The target is a DUF960 domain-containing protein from Lactobacillaceae.

Target sequence: MFQATDKRFATIAVASQLPDALIDALWLIIDHDLQGVFPLKNLLQFSIAANDQNNVQISFDSETTGDQIAIDTQAAYHTSYPETVLAYDDGHSQTILLPSDVDQD

Starting nanobody, numbered sequentially: EVQLVESGGGLVQPGGSLRLSCVGSGRGVGMGIRGWYRQAPGQEPEFLARINILGKTKYADSVKGRFTISRDLAKSTVYLQMDYLKPEDTAVYYCNARLILNGLNAWGQGTQVTVSS

Predicted structure:
């Protein structure tokens, strides 16, 4: 799953809450740091937090291996950023989305 | 085009079990909220269960403890395990997908479940 493709999208919720640089960073992490390192399933979960320099740190927990990675970015952290960001691959296209995009009680 | 196809219905004795399957195809169905409804002749449709892509579930009180919804993201398939079936569970069972990208609902054609001795 998550082979590089030109059919990559972000939901309106993602685009309104994250700058393009962080959206691009999520795809780079998938392609460079995760692909071929972890067995990637259809749904990936990332955590967004501040590091010691108050820049964005993006974390990935592999549920299949139990391993974790954390990638520091040069983007300044802002408390308005979502804490959790998801990526979903349906076998035809790949989408970055928020939990609020899929939670409709 | 989104399509949902139910299977697994049939005739079963009271106290028995059935597992319904709903295979989804088309753009956005995998991200959708998936659910099960049923309708007996002359009655209003009844919500039974739903599950989102994160695995969060909701059940109607009438089936809580007897029915279990689950999904396989890789197969775009949702299941309804029905245990301790009663004659009043006799109905046509429909699966549903609420598509998050456009807010529309897709429905299957239904599968008959009959509980009788």
């Amino acid at each position: 799953m998550f082979q590089a493709t030109d059919k990559r999208f972000a939901t309106i919720a993602v685009a309104s809450q994250l700058p393009d640089a962080l959206i691009d960073a999520l795809w780079l992490i998938i392609d460079h740091d995760l692909q071929g390192v972890f067995p990637l399933k259809n749904l990936l979960q990332f955590s967004i937090a501040a590091n010691d320099q108050n820049n964005v740190q993006i974390s990935f927990d592999s549920e299949t291996t139990g391993d974790q990675i954390a990638i520091d970015t040069q983007a300044a952290y802002h408390t308005s950023y979502p804490e959790t960001v998801l990526a979903y691959d349906d076998g035809h296209s790949q989408t970055i989305l928020l939990p609020s995009d899929v939670d409709q009680d | 085009e989104v399509q949902l196809v139910e299977s697994g219905g049939g005739l079963v004795q009271p106290g028995g079990s059935l597992r319904l399957s709903c295979v989804g195809s088309g753009r956005g169905v995998g991200m959708g909220i998936r659910g099960w409804y049923r309708q007996a002749p002359g009655q209003e449709p009844e919500f039974l269960a739903r599950i989102n892509i994160l695995g969060k579930t909701k059940y109607a009180d009438s089936v809580k403890g007897r029915f279990t919804i689950s999904r396989d993201l890789a197969k775009s398939t949702v299941y309804l395990q029905m245990d301790y079936l009663k004659p009043e569970d006799t109905a046509v069972y429909y699966c549903n997908a609420r598509l998050i990208l456009n807010g529309l609902n897709a429905w299957g054609q239904g599968t008959q479940v009959t509980v009788s001795s």

All structures, and every gain, loss or lack of change described here, are computational estimates rather than measurements.

## Round 1: G30A/L54F

The first substitutions replaced the binder's Gly30 in CDR1 and Leu54 in CDR2. Their contacts were unknown, because the starting design could not be placed reliably on the target. The predicted outcome was a loss of binding. The variant's position was just as uncertain, leaving no structural explanation.

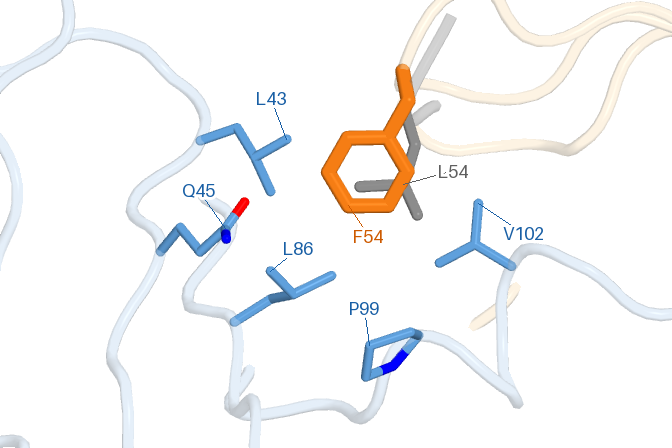
L54F is shown with target Leu43, Gln45 and Leu86, the old side chain gray, the new one orange and target residues blue. Throughout, dashed lines are the polar contacts of just the one model drawn; the text follows the consensus of the predictions, so the two can differ.

## Round 2: G30T

Gly30, still without defined contacts, was changed alone to the larger, branched threonine. Predicted binding under G30T was impaired. No dependable binding mode emerged to show why, and the starting design remained the parent sequence.

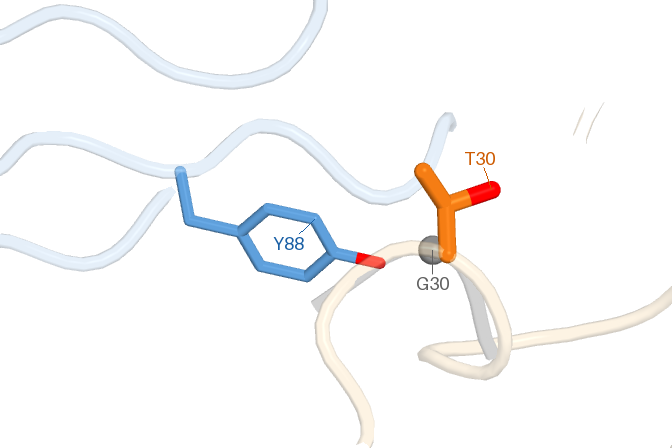
G30T is shown with target Tyr88, the old binder laid onto the new pose.

## Round 3: I33F

CDR1 residue Ile33, whose contacts were also unknown, became an aromatic phenylalanine. With I33F, the binder was predicted to bind less tightly. The complex stayed too uncertain to interpret.

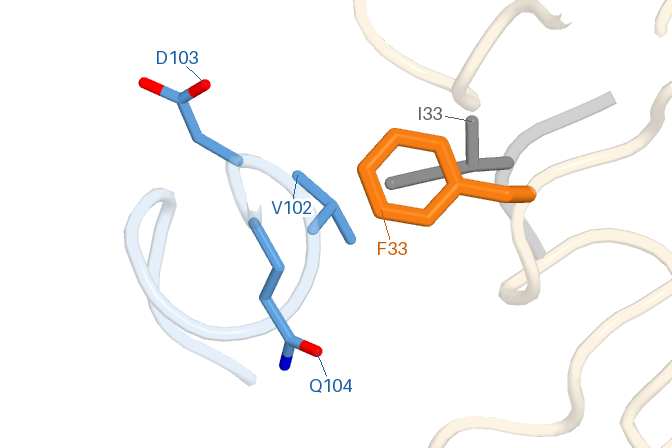
I33F is shown with target Val102, Asp103 and Gln104.

## Round 4: M31I

Met31 in CDR1, likewise without assigned partners, became isoleucine. The variant's computed binding was far stronger than that of the parent sequence. The binder now had a well-defined position, with Ile31 resting against target Leu43, Tyr88 and Leu97. These strand residues form a hydrophobic patch, which a compact, branched side chain probably fitted better than flexible methionine. M31I was carried forward.

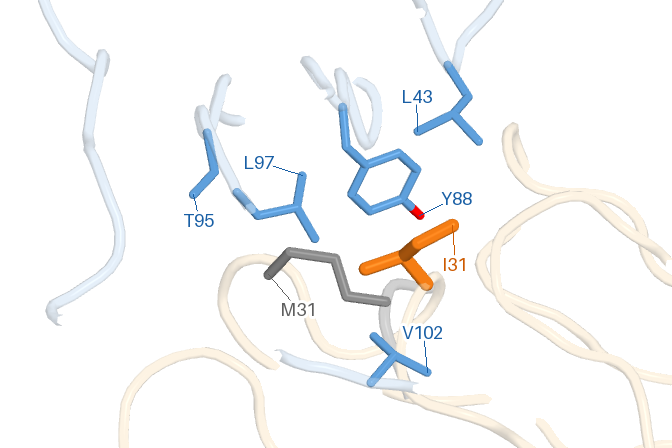
M31I is shown with target Leu43, Tyr88 and Leu97.

## Round 5: L101F

The binder's Leu101 in CDR3, which only grazed the helical target residue Ile12, became phenylalanine. The predicted outcome was a gain in binding. Phe101 lay against target Phe9 and Thr95, suggesting that the broad ring reached a surface leucine had missed. Binder Arg98 also gained a hydrogen bond to the backbone of target Asp101, while losing contact with Gln104. L101F joined the parent sequence.

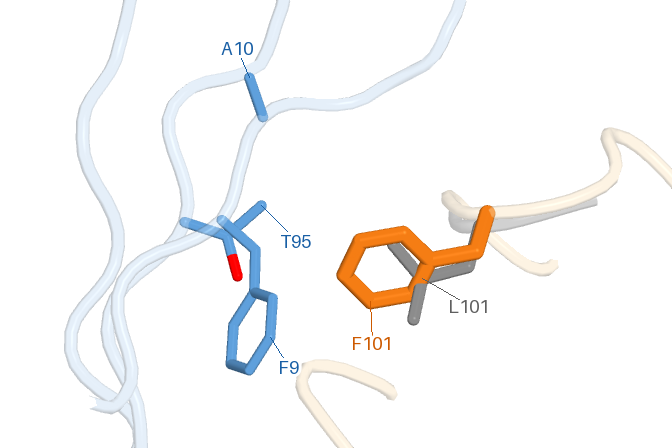
L101F is shown with target Phe9, Ala10 and Thr95.

## Round 6: G28A/I100F

These substitutions changed Gly28 in CDR1, whose backbone hydrogen-bonded to target Asp90, and Ile100 in CDR3, which contacted target Thr11, Thr95, Leu97 and Asp101. Modelled binding was severely impaired.

Both new residues kept the old contacts, with Ala28 adding target Tyr88 and Phe100 adding Val102. However, binder Arg27 left target Phe9 and Ser93, and binder Ile31 left Leu97. Added bulk may have displaced neighbouring side chains, though neither substitution could be singled out.

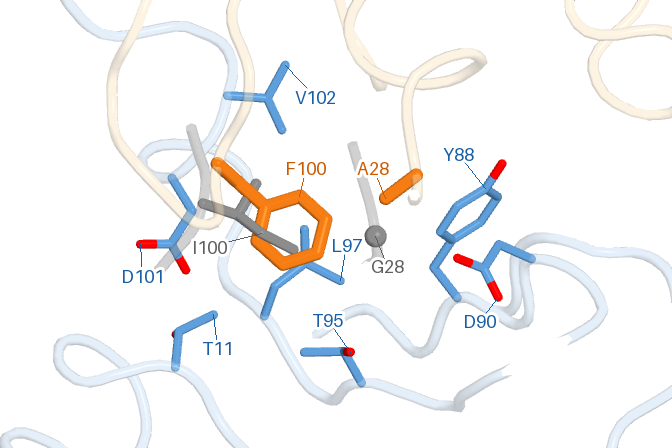
G28A/I100F is shown with target Tyr88, Asp90, Thr95 and Leu97.

## Round 7: G32F/R98L

Gly32 in CDR1, which brushed target Val102, became phenylalanine. Arg98 in CDR3, which leaned on target Asp101 and Val102 and hydrogen-bonded to the Asp101 backbone, became leucine. The binder was predicted to bind far less tightly, and it could no longer be placed reliably. Leucine's side chain cannot form hydrogen bonds, and phenylalanine needs much more room than glycine, so either could have been responsible.

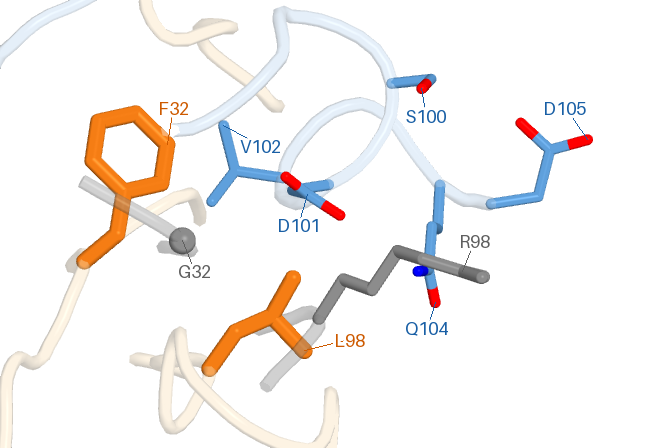
G32F/R98L is shown with target Asp101, Val102 and Gln104.

## Round 8: G30A

G30A was now tested alone, in a parent sequence whose Gly30 lightly touched target Tyr88. Its computed binding was much weaker. Ala30 made similarly faint contact, but binder framework residue Leu73 lost its backbone hydrogen bond to Tyr88. Binder Arg27 and Arg98 also lost packing against target Ser93 and Asp101, respectively. Together with the threonine result, this suggested that the loop needs glycine's small size or backbone freedom here.

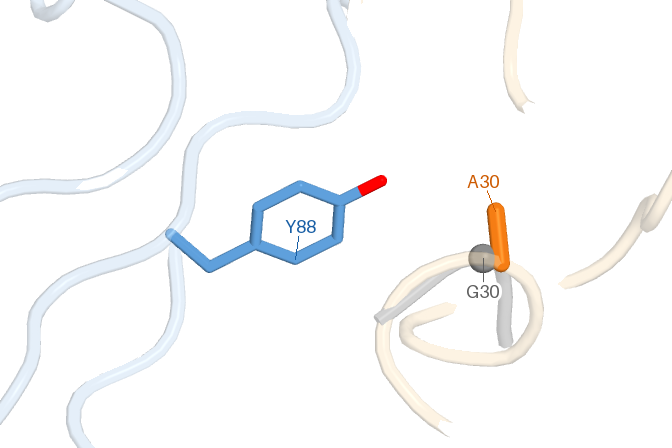
G30A is shown with target Tyr88.

## Round 9: N105D

The binder's Asn105 in CDR3, which barely reached the target's terminal Asp105, became aspartate. The predicted outcome was no real change in binding. The new residue had no lasting target contact, so its charge probably mattered little. Binder Arg34 gained packing on target Val102, while binder Arg98 lost its hold on Asp101. The parent sequence was retained.

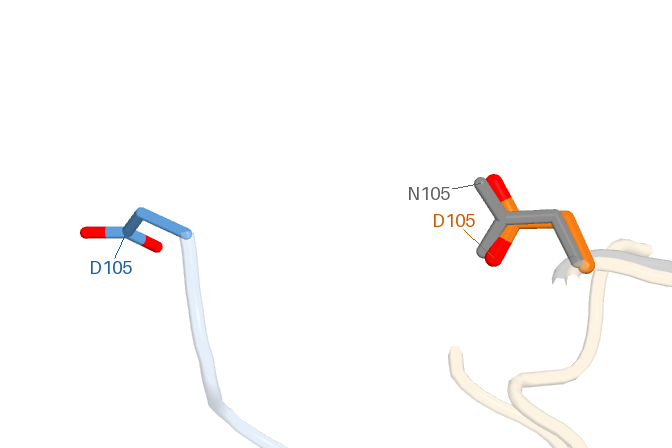
The binder's N105D is shown with target Asp105.

## Round 10: I31V

Ile31, seated against target Leu43, Tyr88 and Leu97, was shortened to valine. Predicted binding was preserved. Val31 kept only Tyr88, and binder Leu73 lost contact with target Asn42. A branched hydrophobic side chain against Tyr88 was apparently sufficient, but with no clear gain, Ile31 stayed.

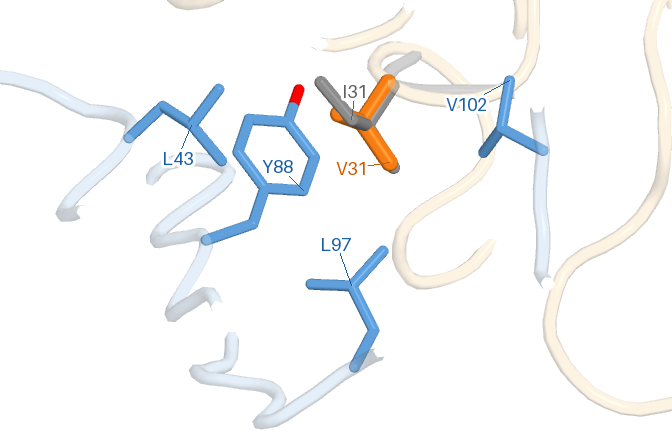
I31V is shown with target Leu43, Tyr88 and Leu97.

## Round 11: I31M/R34N

Ile31, on the same hydrophobic patch, reverted to methionine. Arg34 in CDR1, which hydrogen-bonded to the backbone of target Val102 and Gln104, became asparagine. The binder was expected to bind far less tightly, and its position became uncertain. Undoing M31I could have been enough, although asparagine may also have been too short to replace arginine.

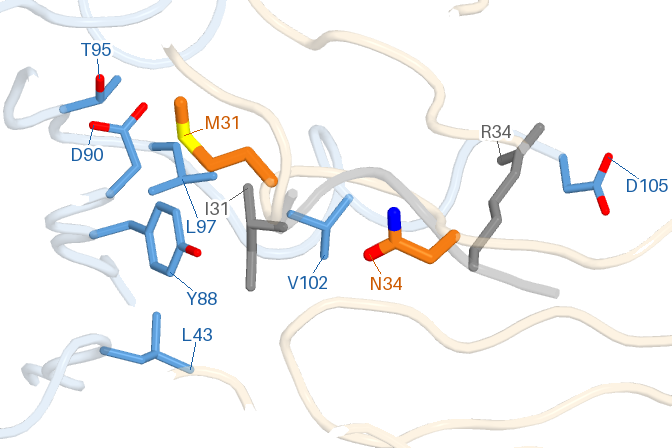
I31M/R34N is shown with target Leu43, Tyr88, Leu97 and Val102.

## Round 12: I31Y/N52R

Tyrosine replaced Ile31 on the hydrophobic patch, and arginine replaced Asn52 in CDR2, which had skimmed target Asp103. The variant's modelled binding was far weaker than that of the parent sequence.

Tyr31 kept target Leu43 and Tyr88 but lost Leu97, while Arg52 packed against Asp103. Binder Arg27 abandoned target Phe9 and Ser93 for His92 and a salt bridge with Asp90, and binder Gly28 lost its bond to Asp90. The large ring may have shifted CDR1, though its effect could not be separated from that of N52R.

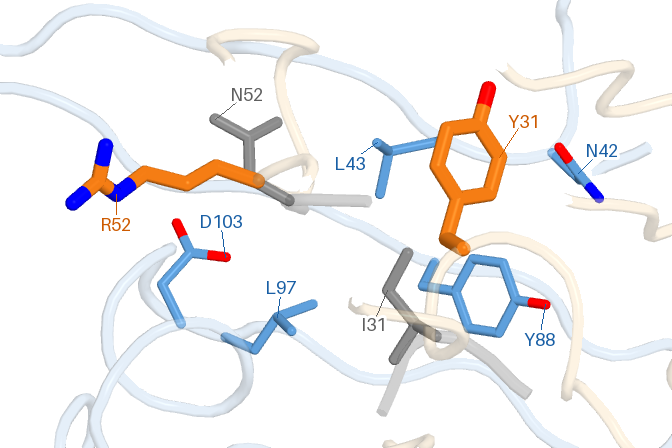
I31Y/N52R is shown with target Leu43, Tyr88, Leu97 and Asp103.

## Round 13: R98N

Binder Arg98, which contacted target Asp101 and Val102 and bonded to the Asp101 backbone, became asparagine. The predicted outcome was a loss of binding. Asn98 hydrogen-bonded to the Val102 backbone but lacked arginine's packing. Binder Arg34 lost its own bond to Val102, and binder Arg27 left target Ser93. A long, positive side chain probably suits this acidic end of the target better.

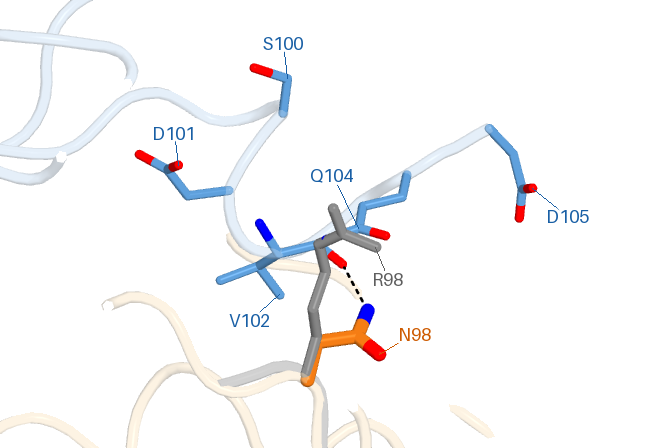
R98N is shown with target Asp101, Val102 and Gln104.

## Round 14: R34M

Binder Arg34, bonded to the backbone of target Val102 and Gln104, was replaced alone by methionine. Computed binding was greatly impaired, and no reliable placement remained. Methionine is long but lacks arginine's charge and hydrogen-bond donors, suggesting that these polar features help anchor the binder.

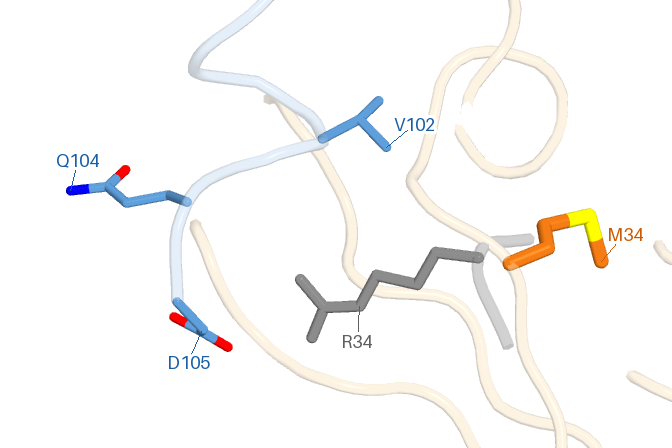
R34M is shown with target Val102 and Gln104, the variant laid onto the earlier design's pose.

## Round 15: G32M

Binder Gly32, in marginal contact with target Val102, became methionine. The binder was predicted to bind much less tightly. Met32 hardly touched Val102 either. Binder Ile31 lost target Leu97, and binder Arg34 and Arg98 lost their bonds to the Val102 and Asp101 backbones, although Arg98 gained contact with Gln104. As the G32F variant had hinted, a large side chain here probably disturbs its neighbours.

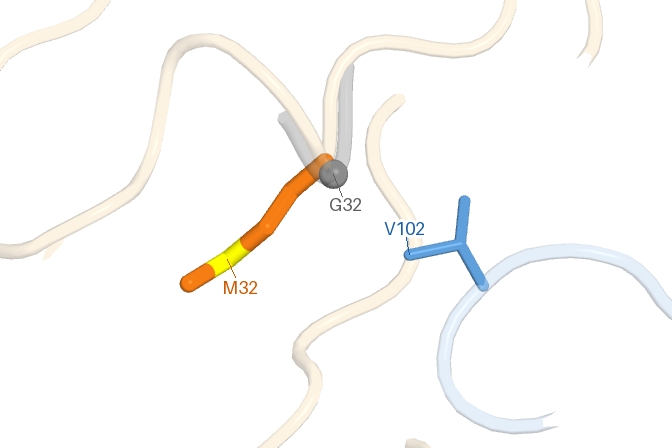
G32M is shown with target Val102.

## Round 16: I100L/F101I

In CDR3, Ile100 contacted target Thr11, Thr95, Leu97 and Asp101, and Phe101 contacted target Phe9 and Thr95. They became leucine and isoleucine, respectively. The variant's predicted binding was far weaker.

Leu100 kept only Leu97 and Asp101, while Ile101 merely brushed target Ile12, as leucine had before round 5. Binder Ile31 and Leu73 also lost target Leu97 and Leu43, respectively. Both new residues were hydrophobic, so shape likely mattered, though their separate effects were unresolved.

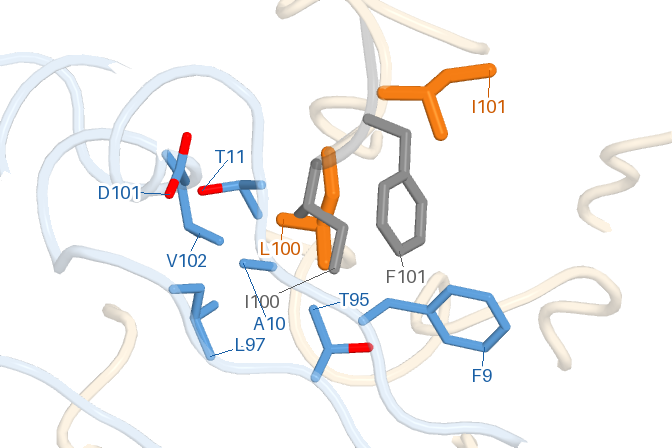
I100L/F101I is shown with target Phe9, Thr11, Thr95 and Leu97.

## Round 17: I31K

Binder Ile31, packed against target Leu43, Tyr88 and Leu97, became lysine. The predicted outcome was a large loss of binding, and the complex was no longer well defined. A flexible, charged side chain was probably a poor match for this nonpolar surface.

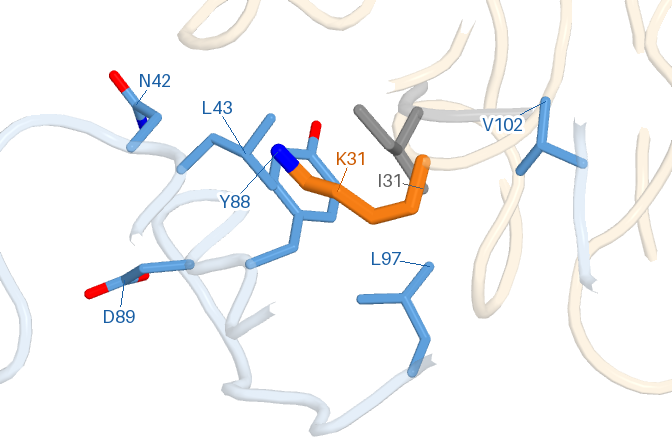
I31K is shown with target Leu43, Tyr88 and Leu97, the variant laid onto the earlier design's pose.

## Round 18: N52Y/R98K

Binder Asn52, at the edge of target Asp103, became tyrosine. Binder Arg98, lying against target Asp101 and Val102 and bonded to the Asp101 backbone, became lysine. Modelled binding was improved.

Tyr52 packed on Asp103. Lys98 kept arginine's packing but hydrogen-bonded instead to the backbone of target Ser100 and Gln104. Binder Arg50 gained a bond to the Asp103 backbone and binder Arg34 gained packing on Val102, while binder Ile100 lost target Asp101. The pair probably fitted the end of this helix more closely, but neither substitution could be credited alone. Both were kept.

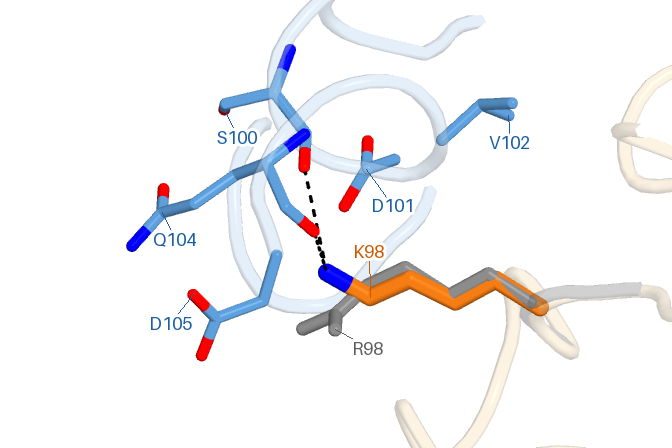
R98K is shown with target Ser100, Asp101, Val102 and Gln104.

## What the predictions favor

The best design carried M31I/N52Y/R98K/L101F. It had a confidently modelled interface and was predicted to bind far better than the start.

Final sequence: EVQLVESGGGLVQPGGSLRLSCVGSGRGVGIGIRGWYRQAPGQEPEFLARIYILGKTKYADSVKGRFTISRDLAKSTVYLQMDYLKPEDTAVYYCNAKLIFNGLNAWGQGTQVTVSS

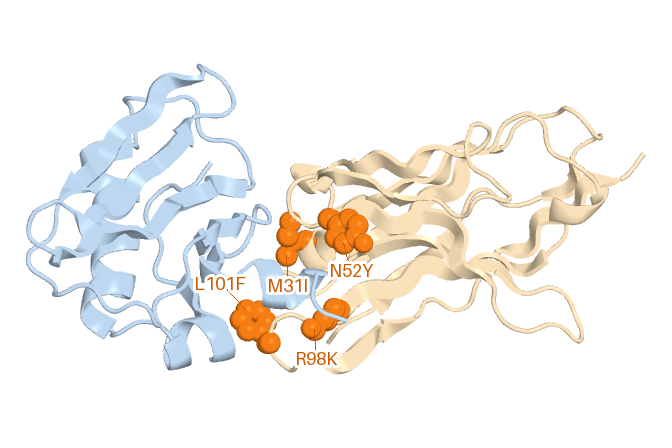
The final complex is shown with the target pale blue, the binder pale orange and the substituted side chains as orange spheres.

On the target's strands, the predictions favor well-fitted hydrophobic side chains. Binder position 31 needs a compact, branched one, isoleucine or valine, against target Tyr88. Binder Ile100 covers target Thr11, Thr95 and Leu97, and an aromatic ring at binder position 101 reaches target Phe9. Binder Ile53, Leu54 and Leu73 extend the packing to target Leu86 and Leu43, while Arg27 and Gly28 hold the edge at target Phe9, Ser93 and Asp90.

At the target's acidic C-terminal stretch, they favor long, positive side chains that hydrogen-bond to its backbone: binder Arg34, Arg50 and lysine or arginine at 98. In the best design, binder Tyr52 accompanies them at target Asp103.

The predictions argue against replacing the binder's glycines at 30 and 32, putting methionine or lysine at 31, or removing the charge at 34 or 98. They favor judging each substitution by the whole interface, since new local contacts sometimes came with losses elsewhere.